The target is the probable GH family 25 lysozyme 4 of Dictyostelium discoideum.

Target sequence: FSGVDISQGSSVGDFQCMLNQGFEFAIIRGYMETGQVDPEVVNSIACAREAGVEYVDTYLFPCFNCGNPQDQGPALVNYLSGYNANYGMVWLDIESSDWSGDQSANVAFFEGLISGLQSVGAHIGVYTSASQWIPIMGGYTGGSEFPLWYANWDGVQSFDDFSAFGGWSTPAIKQYNDGGSNCGVGYDFNWYPN

Starting nanobody sequence: QWQLVESGGGLVQAGGSLRLSCTASGFTVSKGYMAWYRQTAGNEREWVAFIDIGGTTAYAKSVKGRFTISRDNAKNTVYLQMNSLKPEDTAVYYCATFTFLYGYKSAEEYWGQGTPVTVSS

A model of the two together, with the target as the first chain:
Amino acid sequence: FSGVDISQGSSVGDFQCMLNQGFEFAIIRGYMETGQVDPEVVNSIACAREAGVEYVDTYLFPCFNCGNPQDQGPALVNYLSGYNANYGMVWLDIESSDWSGDQSANVAFFEGLISGLQSVGAHIGVYTSASQWIPIMGGYTGGSEFPLWYANWDGVQSFDDFSAFGGWSTPAIKQYNDGGSNCGVGYDFNWYPN
Amino acid sequence: QWQLVESGGGLVQAGGSLRLSCTASGFTVSKGYMAWYRQTAGNEREWVAFIDIGGTTAYAKSVKGRFTISRDNAKNTVYLQMNSLKPEDTAVYYCATFTFLYGYKSAEEYWGQGTPVTVSS
């Protein structure tokens, strides 16, 4: 199964183009690192559904510097509920250099994100890689109870490259490339086995 | 038994360079996640640099562009090349590796003894 993840507002036509490329699922940015719900998320989810994308999820890019980890998940989920948006998972995007050098503080922030999402009944996954997770979280394995969407841009649709980290022994989704642009918006390439 | 030994620390003037080494015994550095940390007196250790099994690197914001982590598989050694050093880089530097086991609450962590670096202004 192949799919896209996107951070730009997307139209029905954009998603139809992606379906014609053979992509079958979409993961759409719902929350921005600036501390705000993505204003395009409701429209993009609706357009994906109208185009016929069967599996639609959203992702939350945390605002670490906002200092309110417990509020970010509810802000996204309540916004989506207010518009009756039809989505599945919320993926926590654990990456970037904005996290602190203090891994204990980072773990506490992550656990706050989880607690916030759980308080509104979200189905949680984690997007990360070993090169992002270990510097941010150290040896912490508490994210491993949630499905892993991992990044390795080797261009290969397979889990054969996966080496265990963060307590995950089996990934759920691989982001295997970036730089998709032939459907009017930028997107990244994702895969999981049948 | 797994051991990590750091070396190459010392006193250096601001703007100078040092190369730290971390030699492993009992395991192969190319099959592990390797990291450098540093610690000033009275503070928590902070992460500095990382190299994964596949050779992908990452750096703390405060050192990006000045420090480079690398690996020499033949010598079973990880290096930290530290350029354009600043007084705030003064710390004890530690090499670490992590083993992630399914079902455990935390990774098994292996740390070296540390090598002190002093950057004078």

All structures and outcomes described here were computed, and none was measured.

## Candidate 1: Phe100Leu

The first swap was Phe100Leu in the binder's CDR3 (numbering is sequential along each chain). The starting design had no reliable placement on the target, so Phe100 had no assignable contacts. The candidate fared just as poorly in silico. It too lacked a dependable pose, and the swap was dropped.

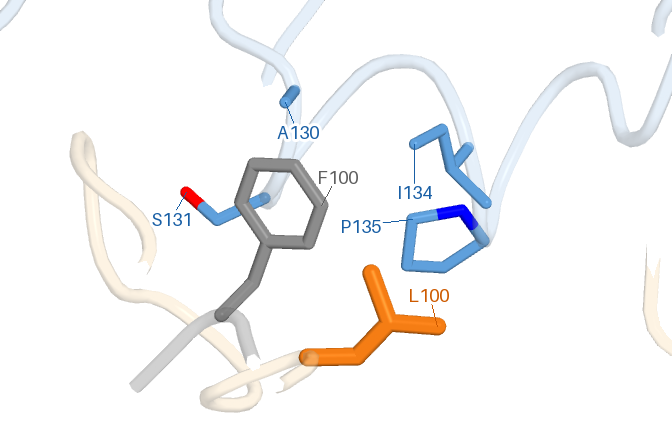
Phe100Leu near target Ala130, Ser131, Ile134 and Pro135 (blue), with the old side chain gray, the new one orange and the old binder overlaid on the new pose. Throughout, dashed lines are the polar contacts of just the one model drawn; the text goes by what most predictions agree on, which may be fewer bonds.

## Candidate 2: Tyr33Glu

Tyr33Glu put an acid in place of a CDR1 ring whose partners were likewise undefined. The score was no better. The binder remained unplaced, leaving nothing to interpret, and Tyr33 stayed.

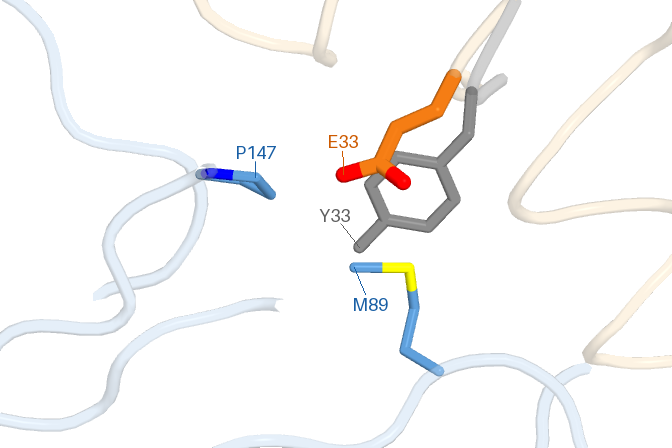
Tyr33Glu, overlaid in the new pose, with target Met89 and Pro147.

## Candidate 3: Asp52Tyr

In CDR2, Asp52Tyr exchanged a short acid with no assignable contacts for a large aromatic. Predicted binding stayed equally poor. No credible pose emerged, and the starting design was retained.

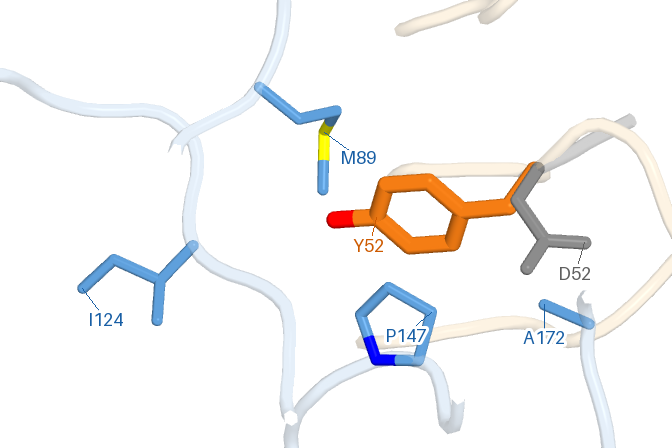
Asp52Tyr, overlaid in the new pose, with target Met89, Ile124, Pro147 and Ala172.

## Candidate 4: Ala58Asn

Ala58Asn added an amide to CDR2, where the alanine had no defined partner. This was predicted to strengthen binding, and it became the best design so far. The binder now settled on the target, with Asn58 hydrogen-bonded to the backbone of the target's helical Ser131. A methyl group cannot make that bond, which probably helped fix the orientation.

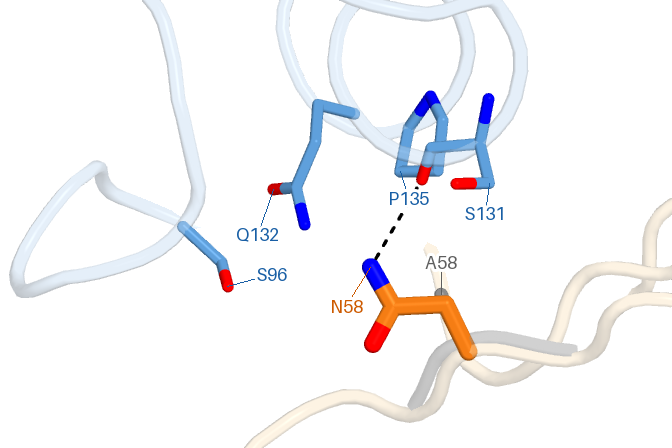
Ala58Asn with target Ser96, Ser131, Gln132 and Pro135.

## Candidate 5: Tyr33Arg

Tyr33Arg replaced a CDR1 residue that now lay against target Ala130, Ile134, Ala164 and Phe165 and hydrogen-bonded to the backbone of Ser163 and Ala164. The modelled interface deteriorated sharply, and the swap was discarded. No reliable pose survived. Arginine can donate hydrogen bonds, but its flexible, charged side chain probably substituted poorly for a ring on this nonpolar patch.

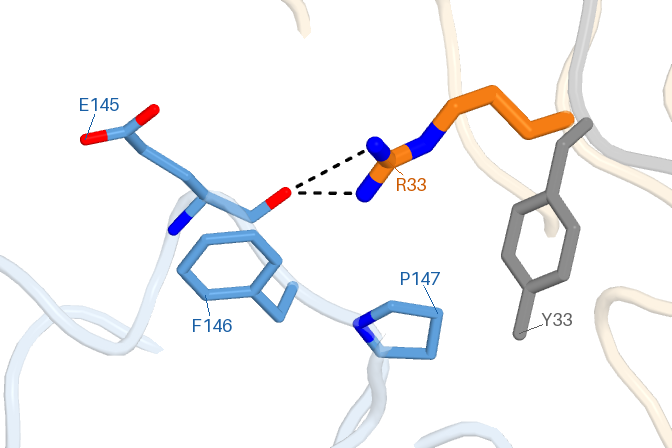
Tyr33Arg, overlaid in the new pose, with target Glu145, Phe146 and Pro147.

## Candidate 6: Lys105Leu

Lys105Leu removed the charge from a CDR3 residue that only grazed target Thr141. The candidate was far inferior by the score, so Lys105 stayed. The pose became uncertain, which so light a contact does not explain. An effect on loop shape is one possibility.

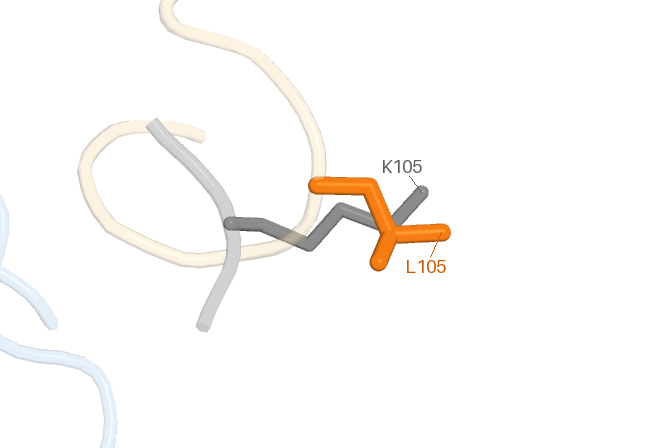
Lys105Leu, overlaid in the new pose, with no target residue near enough to draw.

## Candidate 7: Asn58Phe and Phe100Glu

This candidate combined Asn58Phe with Phe100Glu. Asn58 had bonded to the backbone of target Ser131, while Phe100 had nestled among target Ile134, Gly139, Thr141, Phe165 and Gly166. The pair was expected to hurt badly and was not kept. The binder lost its placement, plausibly from giving up both a hydrogen bond and aromatic packing, though this comparison could not apportion the blame.

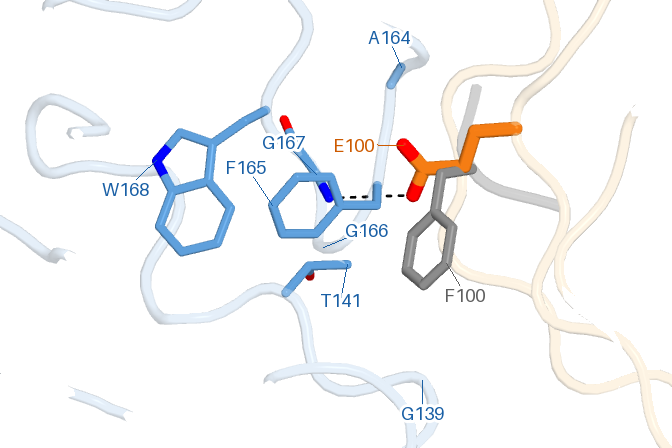
Phe100Glu with target Gly139, Thr141 and Ala164 through Trp168.

## Candidate 8: Phe98Ser

Phe98Ser shrank a CDR3 residue that rested on target Ile134, Gly138 and Gly139. It was predicted to weaken binding greatly and was set aside. Ser98 had no trustworthy contacts. Glycines leave backbone exposed for a flat ring to cover, and serine was probably too small and polar for that job.

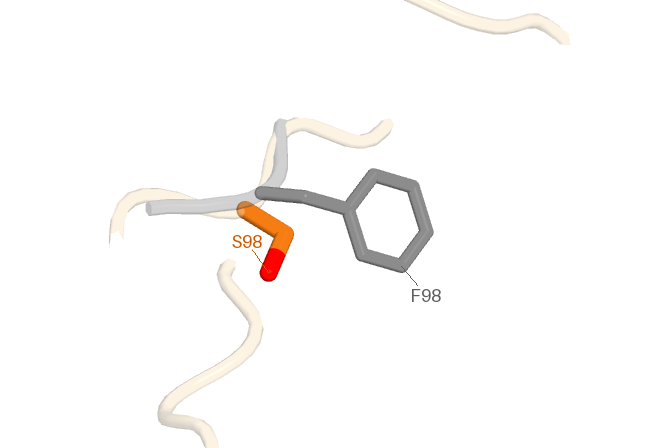
Phe98Ser, overlaid in the new pose, with no target residue within drawing distance.

## Candidate 9: Phe100Glu

Phe100Glu was next tried alone, replacing the ring that bridged target Ile134 and the loops bearing Gly139 and Phe165. It underperformed heavily in silico and was dropped. The pose was lost even with Asn58 present, so this swap alone sufficed for damage like that in candidate 7. Burying a carboxylate against uncharged residues was probably costly.

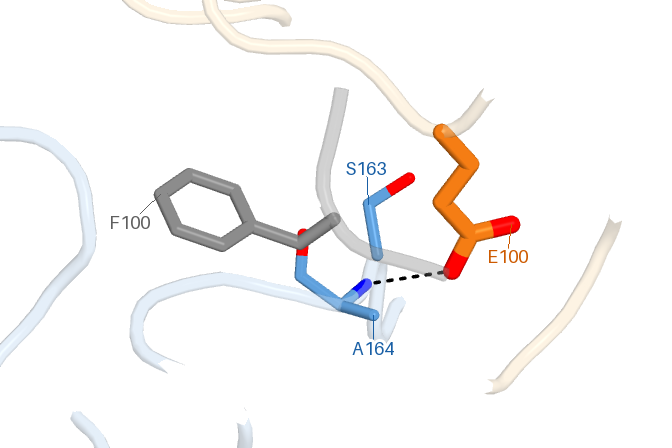
Phe100Glu, overlaid in the new pose, with target Ser163 and Ala164.

## Candidate 10: Tyr102Asn

Tyr102Asn changed a CDR3 residue that leaned on target Ala164 and Ser169. The candidate was inferior by the score, though less drastically than the preceding one, and was not carried forward. Its placement was unreliable, suggesting that the ring helped steady this version of CDR3.

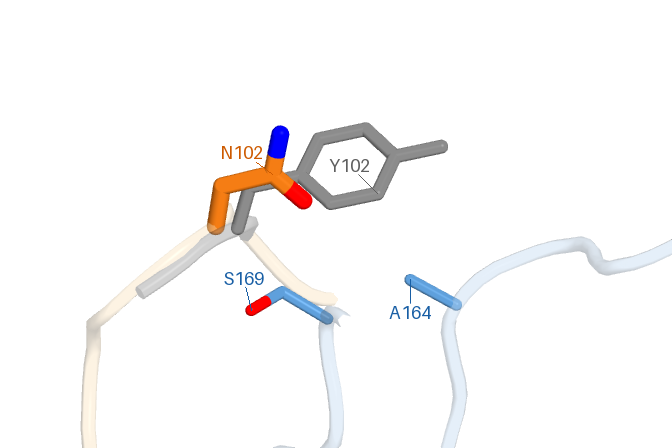
Tyr102Asn with target Ala164 and Ser169.

## Candidate 11: Phe100Gln

Phe100Gln offered a neutral amide where the ring met target Ile134, Phe165 and the adjoining loops. The modelled interface deteriorated severely, and Phe100 stayed. Again there was no dependable pose. Since glutamine is uncharged, the trouble at this position probably included the loss of a broad hydrophobic face.

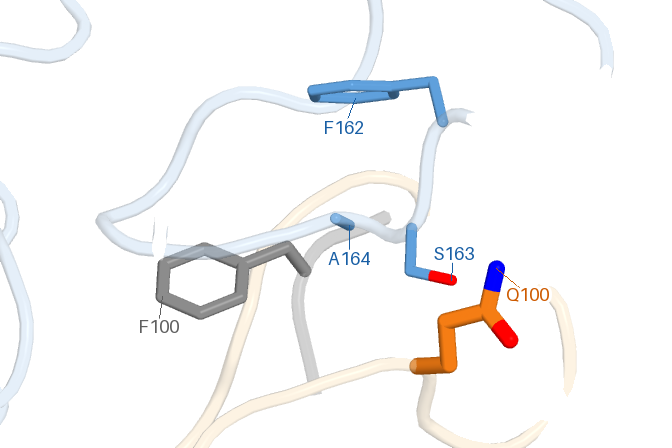
Phe100Gln, overlaid in the new pose, with target Phe162, Ser163 and Ala164.

## Candidate 12: Phe100Asp

Phe100Asp put a shorter acid into the same site beside target Ile134 and Phe165. It was predicted to weaken binding substantially and was rejected. The binder could not be placed with confidence. As with glutamate and glutamine, a polar side chain apparently could not replace the ring's packing.

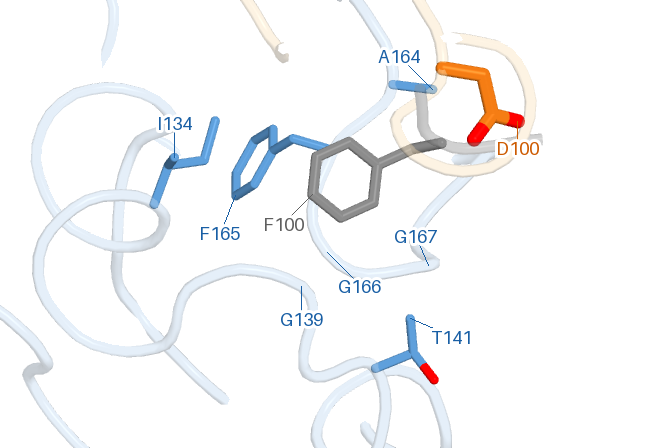
Phe100Asp with target Ile134, Gly139, Thr141 and Ala164 through Gly167.

## Candidate 13: Ser106Tyr

Ser106Tyr enlarged a CDR3 residue that merely brushed target Thr141. It outperformed the Asn58 design in silico and became the best design so far. Tyr106 lay against target Gly139 and Tyr140, while binder Tyr102 lost its contact with target Ser169. The ring probably covered loop surface beyond serine's reach, outweighing that loss.

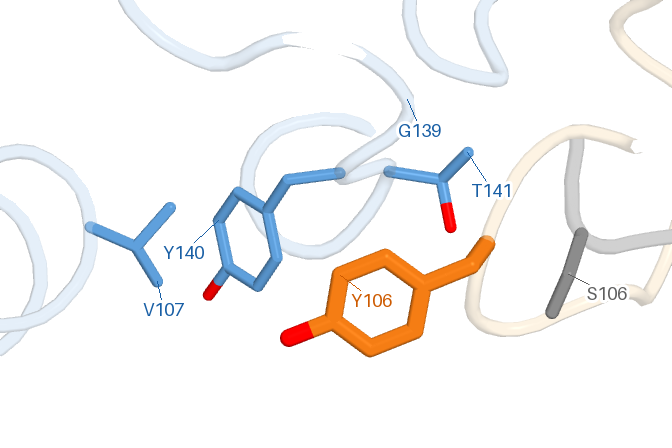
Ser106Tyr with target Val107, Gly139, Tyr140 and Thr141.

## Candidate 14: Thr56Lys and Tyr102Asp

Thr56Lys in CDR2 came together with Tyr102Asp in CDR3. Thr56 made only glancing contact with target Ser131, and Tyr102 by now had no consistent partner. The pair was expected to help, and both swaps entered the best design so far. Lys56 pressed against Ser131, perhaps through its longer reach, while Asp102 skimmed target Ser169. Neither swap can be credited alone. The ring at 102 may have become dispensable after disengaging, which would reconcile this result with Tyr102Asn.

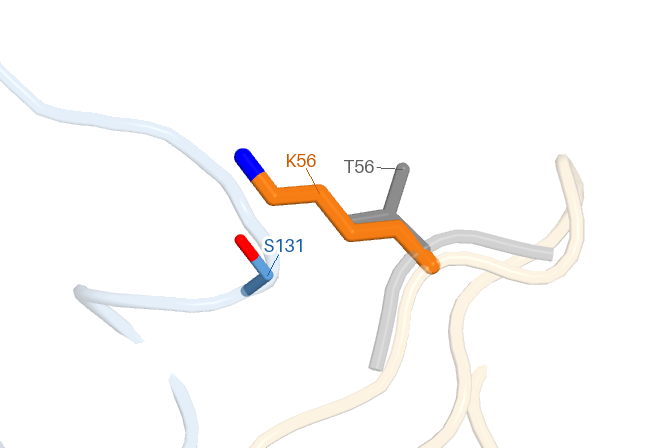
Thr56Lys with target Ser131.

## Candidate 15: Tyr33Leu and Asp102Thr

Tyr33Leu was paired with Asp102Thr. Tyr33 sat against target Ala130, Ile134 and Phe165 and bonded to the backbone of Ser163 and Ala164, whereas binder Asp102 scarcely reached target Ser169. The candidate was far inferior by the score, and neither swap was kept. No convincing pose remained. Leucine lacks both ring and hydroxyl, making it the likelier culprit, although it was not tested alone.

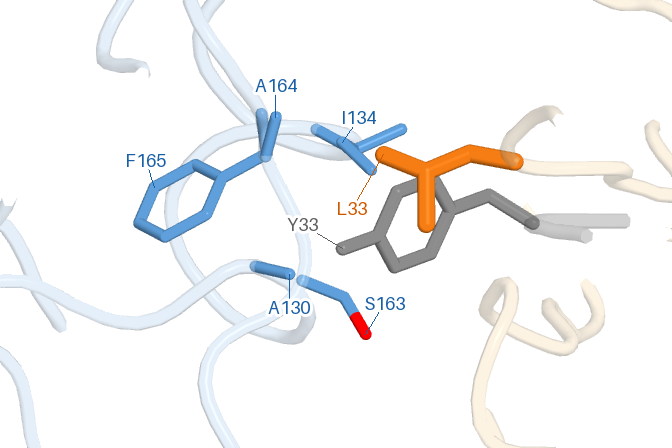
Tyr33Leu with target Ala130, Ile134, Ser163, Ala164 and Phe165.

## Candidate 16: Phe98Tyr

Phe98Tyr added a hydroxyl to the CDR3 ring then touching target Ile134 and Gly139. The modelled interface improved, and the swap was kept. Tyr98 retained both contacts and also reached target Gly138. Elsewhere, binder Glu44 no longer sat close to the like-charged target Asp102. Fuller coverage of the glycines and reduced repulsion may both have contributed, and no hydrogen bond from the new hydroxyl to the target was evident.

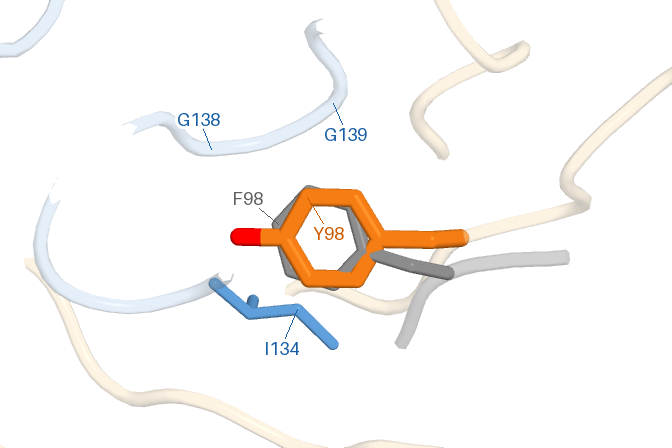
Phe98Tyr with target Ile134, Gly138 and Gly139.

## The resulting design

Candidate 16 was the best overall, carrying Thr56Lys, Ala58Asn, Phe98Tyr, Tyr102Asp and Ser106Tyr. It was far superior to the start by the score, with a confidently predicted interface.

Final sequence: QWQLVESGGGLVQAGGSLRLSCTASGFTVSKGYMAWYRQTAGNEREWVAFIDIGGKTNYAKSVKGRFTISRDNAKNTVYLQMNSLKPEDTAVYYCATYTFLDGYKYAEEYWGQGTPVTVSS

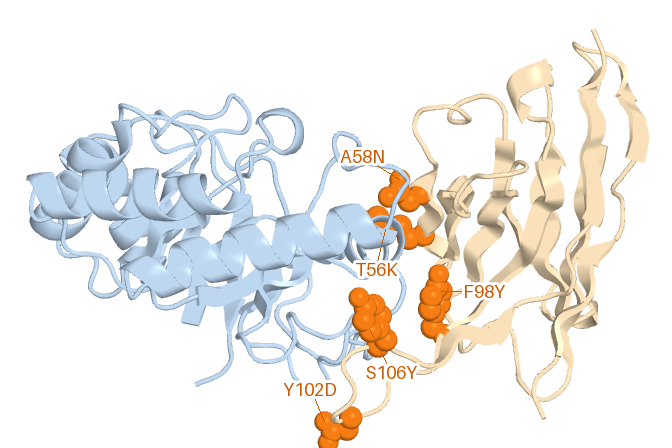
The final complex, with the target pale blue, the binder pale orange and side chains that differ from the start as orange spheres.

## What this target wants

The predictions favor aromatic rings gathered around the target's helical Ile134 and the neighbouring glycine-rich loops. Binder Tyr33, Phe50, Tyr98 and Phe100 all touched that isoleucine, while Trp47 and Phe50 covered target Pro135. Among the residues tried, the preferred ones were tyrosine at 33 and 98 and phenylalanine at 100. Positions 47 and 50 were never varied.

Around this core, the models favor hydrogen bonds to exposed target backbone: binder Asn58 to Ser131, Tyr33 to Ser163 and Ala164, and Ala107 and Glu109 to Gly139. The backbones of binder Tyr104 and Lys105 also bonded to target Thr141, and framework Tyr37 to target Gln103. Tyrosine is favored at 106, although its packing was not among the final contacts, and Lys56 and Asp102 are supported only as a pair.

The predictions argue against replacing the central rings with small, polar or charged side chains, and against leucine at 105, where a light contact did not mean the residue could be freely changed.